Nanobody design against the phosphocarrier protein HPr

This site on HPr asks a binder to handle two kinds of chemistry at once. Exposed hydrophobic side chains on a helix lie beside strands and a loop bearing polar and charged groups, so covering the first risks stripping water from the second. The target came from Eubacteriales, and the binder was a 125-residue nanobody. All complexes here were modeled, and all binding outcomes were predicted from those models rather than measured.

Target sequence: MLTKTFTIQFPEGLHARPASELTKVCQKFKSEVVLEKSERTVNPKSIIGILSLGATKGDAITVTTEGEDEQEAMLAIEAFMHKTEI

Starting nanobody: QVQLQESGGGLVQAGGSLRLSCAASGGTVSSYNMGWFRQAPGKEREFVAASLARNGRTYYADSVRGRFTISRDNAKNTVYLEMNSLKPEDTAVYYCAAEDPSSGYIPPNEPLLFWGQGTQVTVSS

Co-folded model of the target and the binder:
């Protein structure tokens, strides 16, 4: 199980376009993935879940990956989170 | 568990309008994140629109922004997709989906979504 915290860099937050791309990233992996903001947790393999976080620029998002490809999943999510636009 | 039934699909000319309905039973739409998705022949199912339970915010795919509107009627336990300025590219089976906002981490690894059966929209030139 791997856990890392990222700061949202997208100027308009995790709106529909970056949310769609994050869903695609997460769906590549068999590992379970959880995003957490404040007290809320969501499954990022669902775009509706990501949108429900209401994440804006500067928000801290904690990502947890667990499974046989958990490291690859975390690396891909980390690369995504460092982007400032899609 | 919630059950969803779409209606309102049909054949319409390009530039026309349709309103799709998604009636819910076995659950209250006001408690769910609601979404519309579509699938054209030979393509993957794609996101169209969402309405969040908690704050009522709406989200749209870039391809439909400004033309489609998602809305709720809690008294009728129904979600709508109002589609304007329709194009042949909008031809697809449209699906309503519900997501329980409390279902963050879910074993097994798949997100818990409840789907309707779909309604066909065909836009002719």

Numbering runs sequentially along each chain, without an antibody scheme, and every edit is in the binder. At the start, binder Asn33, Phe37, Phe47, Leu52, Tyr59 and Leu113 covered target Ile47, Ile48, Leu51 and Ser52. In CDR3, Glu99 hydrogen-bonded to target Ser46 and Tyr105 to target Glu32, while framework Asp62 paired with target Arg17. This design served as the first lead.

1. The predicted effect of G104I/Y105R, in CDR3, was favorable. Gly104 had only grazed the target, whereas isoleucine packed against target Val34, Thr41 and Val42 and made a backbone hydrogen bond to Asn43. Arg105 replaced the tyrosine's hydrogen bond with salt bridges to target Glu32 and Glu66. The pose shifted, and binder Tyr59 gained a hydrogen bond to the backbone of target Leu51. Either added nonpolar burial or charge pairing could have helped. This candidate became the current lead.

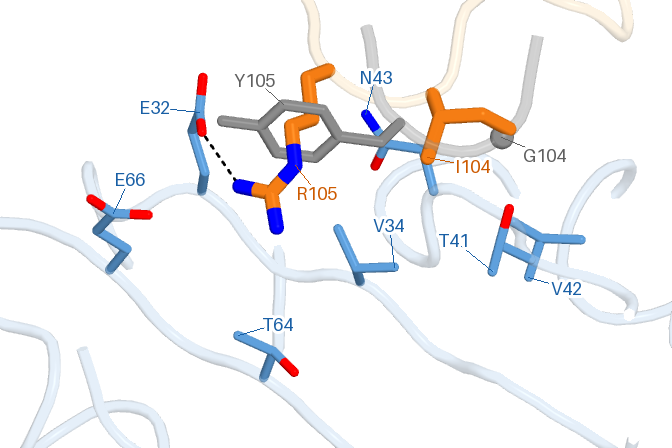
G104I/Y105R near target Glu32, Val34, Thr41, Val42, Asn43 and Glu66, with old side chains gray, new ones orange and target residues blue. Only one of the repeated predictions is pictured each time, with dashes for its possible hydrogen bonds; the description keeps to bonds found in a majority of the models.

2. The G35P/I104K candidate was predicted to perform far worse than the current lead. Pro35 in CDR1 reached target Ile48, but binder Phe37 lost that contact, and binder Leu112 left target Asn43 and Ser46. Lys104 kept only target Thr41. A charge probably suited the valine-rich patch poorly, and proline may have strained the strand it entered.

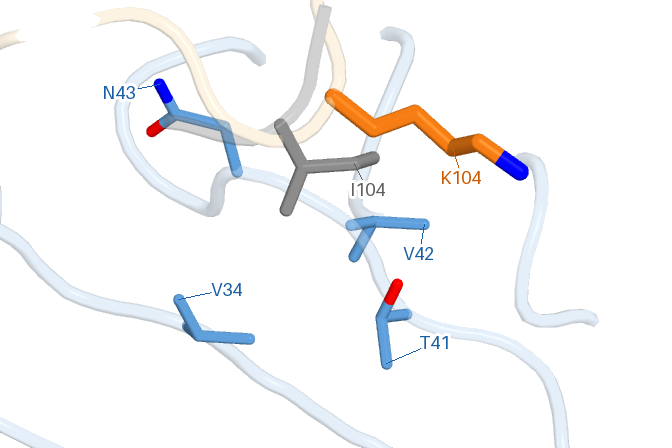
I104K beside target Val34, Thr41, Val42 and Asn43.

3. Predicted affinity for I104G/R105G/I106A was compromised. Shortening three consecutive CDR3 side chains left Gly104 skimming the target strand and removed the salt bridges to target Glu32 and Glu66. Ala106 made no lasting contact. Binder Pro108 reached target Glu32 and Asp62 paired again with target Arg17, apparently too little to offset the lost packing and charge pairs.

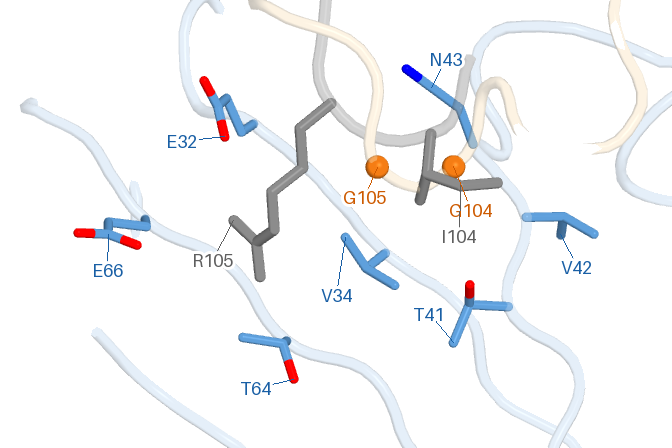
I104G/R105G near target Glu32, Val34, Thr41, Val42, Asn43 and Glu66.

4. With R105S/I106R, modeled binding worsened. The arginine moved one place along CDR3 and still paired with target Glu32, but the bridge to Glu66 disappeared. Ser105 made a backbone hydrogen bond to target Asn43, while binder Ile104 lost its own bond there and its contact with target Val34. Keeping a positive charge in the loop was evidently not enough.

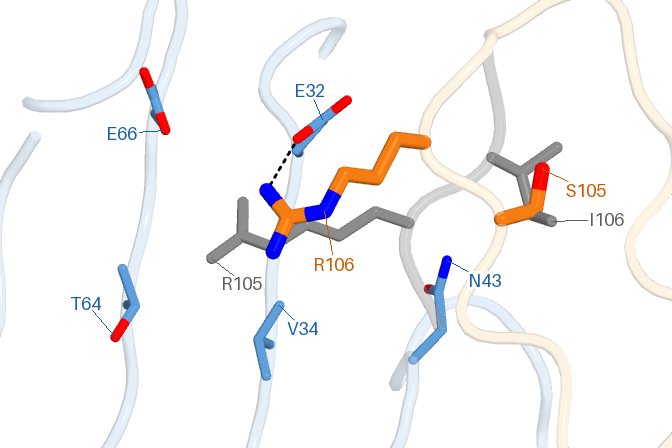
R105S/I106R near target Glu32, Val34, Asn43 and Glu66.

5. N33T/I104V had a strongly detrimental effect on predicted binding. The complex could not be modeled with confidence, so there were no new contacts to interpret. Asn33 in CDR1 had rested on target Ile48, and Ile104 on the strand around target Val34. Valine is just one carbon shorter than isoleucine, but which edit caused so large a drop remained unclear.

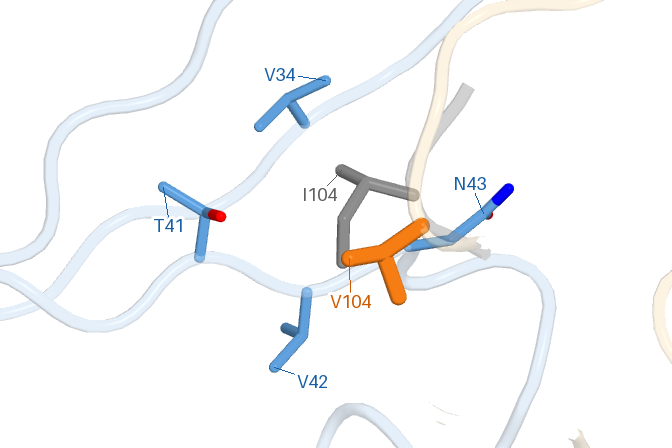
I104V laid onto the earlier design's pose, beside target Val34, Thr41, Val42 and Asn43.

6. Against the target, L112S/L113Q was expected to do worse than the current lead. Leu112, late in CDR3, had lain across target Asn43, Lys45 and Ser46, and serine held none of them. Gln113 gained a hydrogen bond to target Ser46, but binder Ile104 lost its hold on target Val42 and Asn43. The leucine may have been useful for covering the loop's carbon atoms, even though those residues are polar.

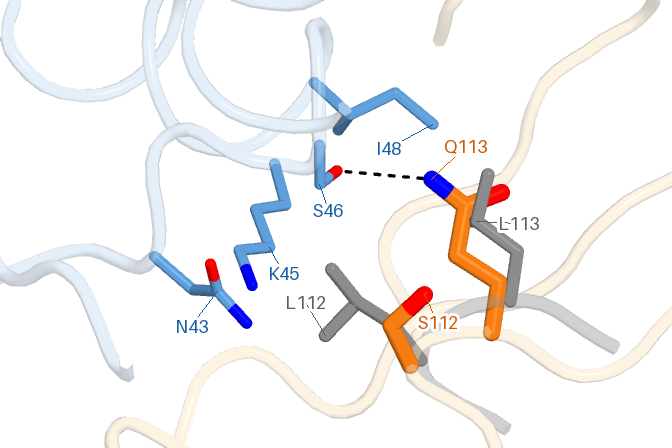
L112S/L113Q near target Asn43, Lys45, Ser46 and Ile48.

7. Computed affinity fell with S102D/R105G. Position 102 in CDR3 made no sustained contact as either residue. Gly105 gave up the salt bridges to target Glu32 and Glu66, and both it and binder Ile104 lost touch with target Val34. The backbone bond from binder Tyr59 to target Leu51 also went. Losing the arginine was the likelier cause, although the added negative charge could have contributed.

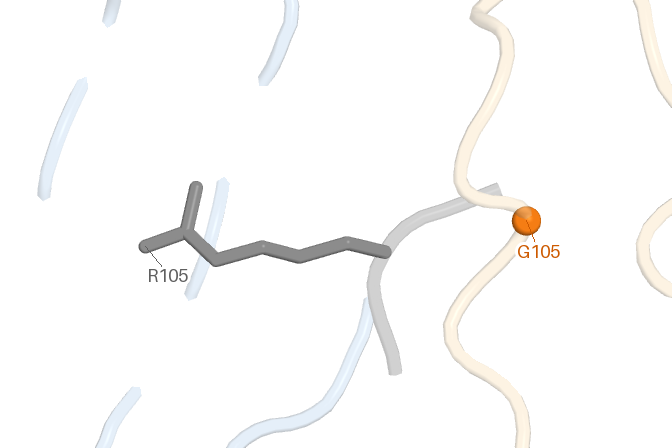
R105G with the old binder laid onto the new pose, and no target residue close enough to be drawn.

8. The predicted verdict on Y59W/L113H was weaker binding. Trp59 in CDR2 still packed on target Leu51 but lacked the tyrosine's hydrogen bond to its backbone. His113 packed against and hydrogen-bonded to target Ser46, which leucine had only brushed. The contacts did not clearly explain the decline; a bulkier ring or a partly buried histidine might have been responsible.

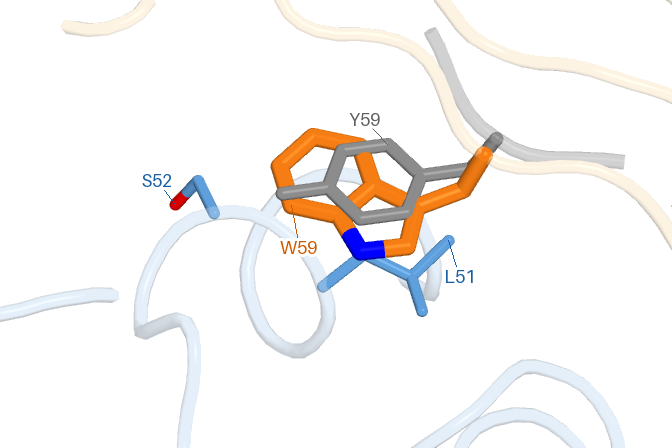
Y59W beside target Leu51 and Ser52.

9. N33D/Y59F had a favorable effect on modeled binding. Asp33 rested on target Ile48 as asparagine had, and Phe59 kept the packing on target Leu51 while giving up the hydrogen bond. That bond thus appeared dispensable, and a plain aromatic ring may suit a leucine neighbor well. No new contact accounted for the gain. Both edits were carried into the current lead.

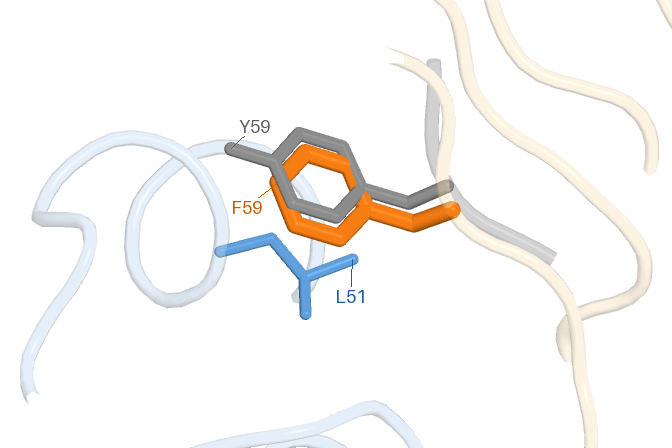
Y59F beside target Leu51.

10. The G35Y/I106L candidate fared far worse than the current lead in the prediction. The nanobody adopted a different pose, with Tyr35 against target Ala79 and Lys83, and Leu106 making a backbone hydrogen bond to target Lys28. Gly35 had sat just beside target Ile48, so the original pose probably had no room for a large ring there.

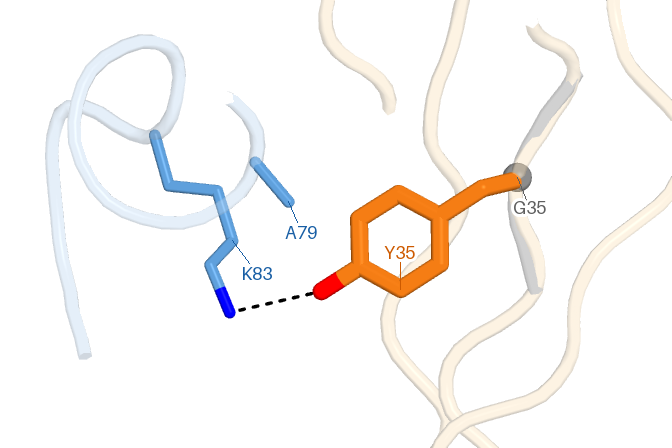
G35Y with the old binder laid onto the new pose, near target Ala79 and Lys83.

11. Predicted affinity for S103T/I106S was essentially unaltered. Thr103 brushed target Asn43 as serine had, and Ser106 made only glancing contact with target Glu32 and Asn43. Binder Arg105 lost its bridge to target Glu32 at no evident net cost. These peripheral CDR3 positions seemed tolerant of small polar side chains, and the current lead was retained.

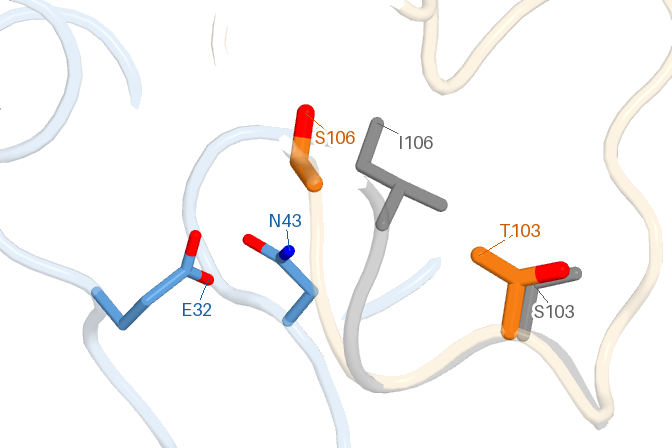
S103T/I106S near target Glu32 and Asn43.

12. Binding was predicted to worsen with D33H/L112Y. His33 still packed on target Ile48. Tyr112 reached out to hydrogen-bond with target Gln27 and kept Lys45, but abandoned Asn43 and Ser46. Although binder Glu99 regained a bond to the backbone of target Gly49, the added bonds may not have repaid the loss of leucine's fit against the loop.

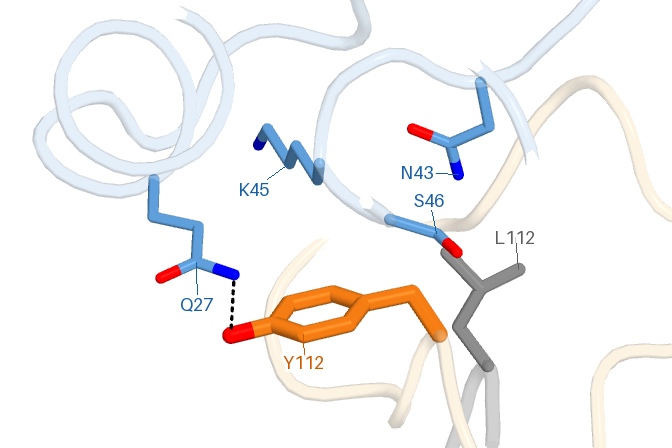
L112Y near target Gln27, Asn43, Lys45 and Ser46.

13. The computed effect of R57Q/E99R/I106S was favorable. Arg99 traded glutamate's hydrogen bond to target Ser46 for packing on Ile48 and Gly49, plausibly through its long aliphatic stem. Ser106 hydrogen-bonded to target Asn43 and made a backbone bond with Glu32, while binder Arg105 lost its Glu32 bridge. Position 57 in CDR2 went from grazing target Gly54 to no stable contact. No edit could be credited alone, and all three entered the current lead.

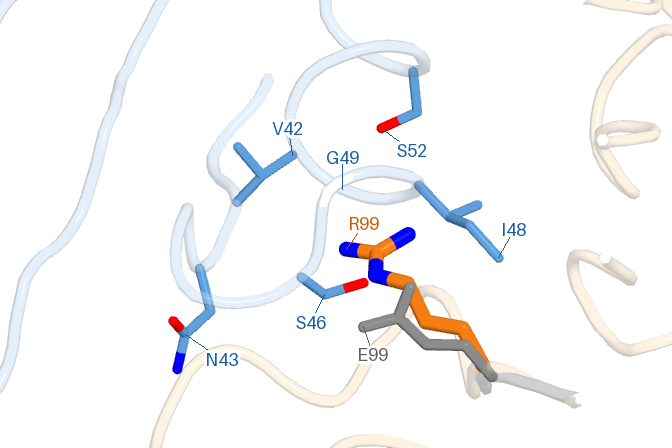
E99R near target Asn43, Ser46, Ile48, Gly49 and Ser52.

14. A50K/F59I/L113Y was predicted to perform far worse than the current lead, and gave no reliable pose. Binder Ala50 in CDR2 and Leu113 had both sat at the edge of target Ile48, while Phe59 had covered target Leu51. Crowding this hydrophobic patch with a lysine and a tyrosine while removing a ring from it was a plausible, unconfirmed cause.

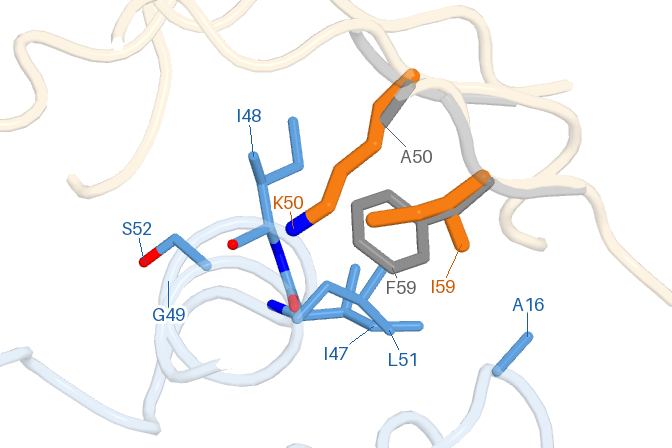
A50K/F59I laid onto the earlier design's pose, near target Ile47, Ile48, Leu51 and Ser52.

15. Modeled affinity for R99N/I104S was severely compromised. Asn99 kept target Ile48 but no longer reached Gly49. Ser104 hydrogen-bonded to target Thr41 and touched Val42, yet lost Val34 and the backbone bond to Asn43. Binder Ser106 also lost both its hydrogen bonds. The shorter side chains probably left CDR3 less firmly seated.

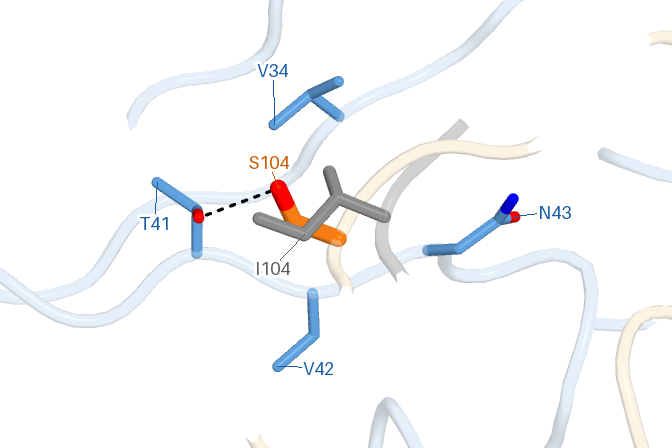
I104S beside target Val34, Thr41, Val42 and Asn43.

16. For I104L/L112Q, the modeled verdict was poorer binding. Leu104 kept target Thr41 and the backbone bond to Asn43, but packed on Val42 in place of Val34. Gln112 retained target Asn43 and exchanged Lys45 for Ser46, and binder Arg54 stopped packing on target Arg40. Isoleucine's branching may fit the strand better, though the polar replacement at 112 could equally have been the cost.

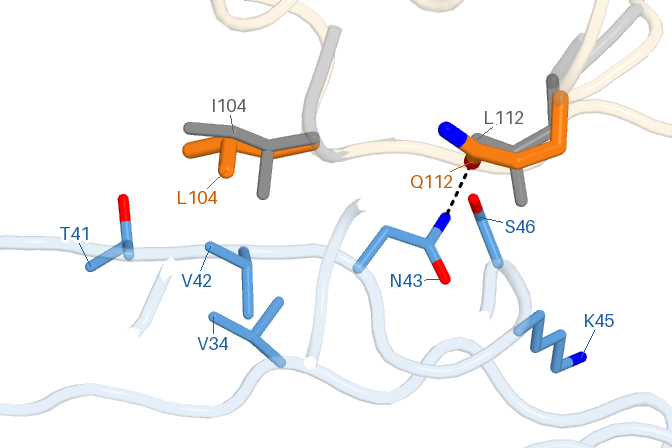
I104L/L112Q near target Val34, Thr41, Val42, Asn43, Lys45 and Ser46.

17. The predicted effect of R54K/R99E was sharply detrimental. Despite their like charges, Arg54 in CDR2 had packed on target Arg40, and it had also hydrogen-bonded to the backbone of target Ser52. Lysine kept only the nearby like charge, perhaps because it lacks arginine's flat guanidinium group. Glu99 recovered its bond to target Ser46 but lost the packing on Ile48 and Gly49, and binder Ile104 lost its backbone bond to target Asn43.

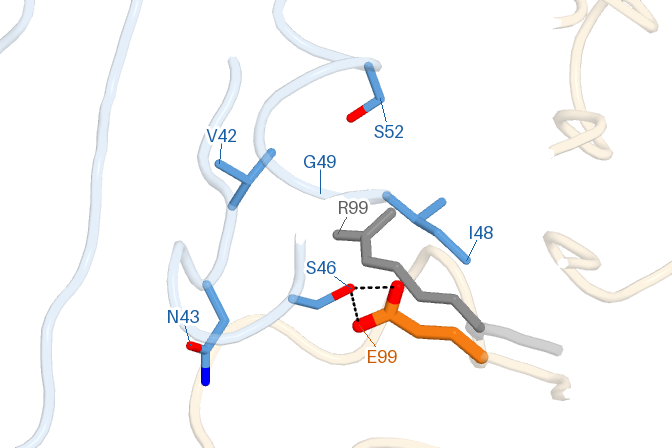
R99E near target Asn43, Ser46, Ile48, Gly49 and Ser52.

18. The I104A/L113F candidate was expected to bind far less well than the current lead. Ala104 held only target Thr41, and binder Ser106 lost its backbone bond with target Glu32. Phe113 added packing on target Ser46 and Ile48, and binder Arg105 regained its Glu32 bridge. Those gains apparently could not replace isoleucine on the strand, though the new ring may itself have disturbed the fit.

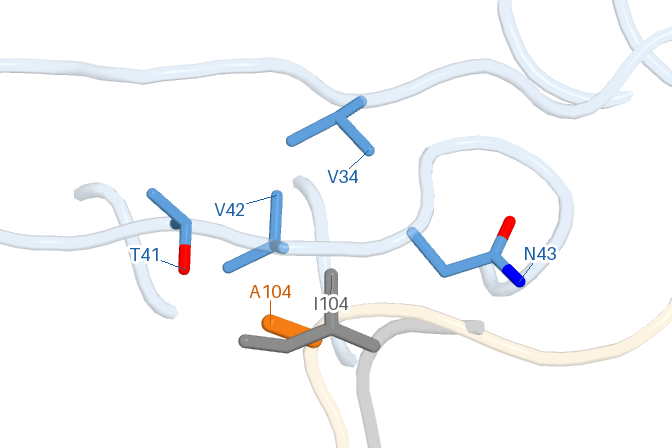
I104A beside target Val34, Thr41, Val42 and Asn43.

19. Predicted affinity dropped steeply with A50L/L52M/L112W, and no trustworthy complex emerged. Binder Ala50 had bordered target Ile48, Leu52 had rested on target Ser52, and Leu112 had covered target Asn43 and Lys45. All three replacements were hydrophobic, but larger or longer, so overfilling the interface was a possible explanation.

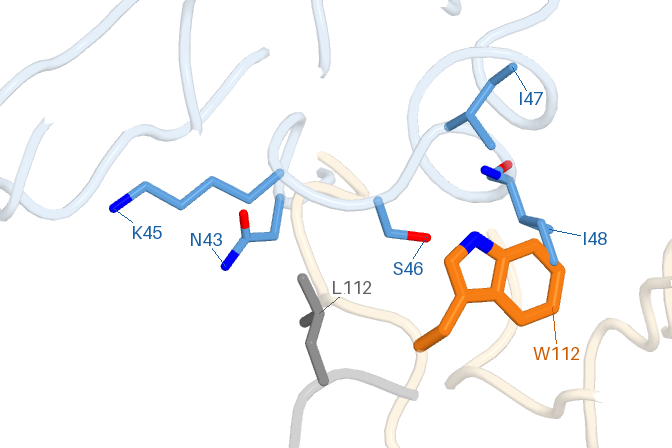
L112W laid onto the earlier design's pose, near target Asn43, Lys45, Ser46, Ile47 and Ile48.

The best design overall was candidate 13, which carried N33D/R57Q/Y59F/E99R/G104I/Y105R/I106S. It was predicted to bind far better than the starting nanobody, with a confidently modeled interface.

Final nanobody: QVQLQESGGGLVQAGGSLRLSCAASGGTVSSYDMGWFRQAPGKEREFVAASLARNGQTFYADSVRGRFTISRDNAKNTVYLEMNSLKPEDTAVYYCAARDPSSIRSPPNEPLLFWGQGTQVTVSS

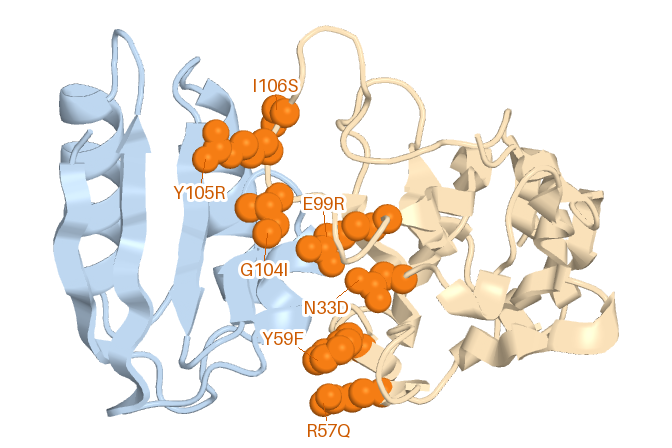
The whole final complex, with the target pale blue, the binder pale orange and side chains that differ from the start as orange spheres.

Because every candidate combined edits, the preferences at single positions remained inferences. The predictions favored covering target Ile47, Ile48 and Leu51 with binder Phe37, Phe47 and Phe59, joined by Asp33 and the long side chain of Arg99. On the adjoining strands, they favored isoleucine at binder 104, packed on target Val34 and Thr41 with a backbone bond to Asn43. Every candidate that replaced it scored as a weaker predicted binder, as did every one that replaced binder Leu112 over target Asn43 and Lys45.

Around these contacts, the favored design used binder Ser106 to bond with target Glu32 and Asn43, and Arg54 against target Arg40 and Ser52. Framework Glu44 and Asp62 paired with target Lys24 and Arg17. Candidates that removed binder Arg105 fared worse, although its bridge to target Glu32 proved dispensable.

The models argued against enlarging binder Gly35, Ala50 or Leu113 beside target Ile48, against shortening Arg99, and against trading fitted nonpolar packing at 104 or 112 for an extra hydrogen bond.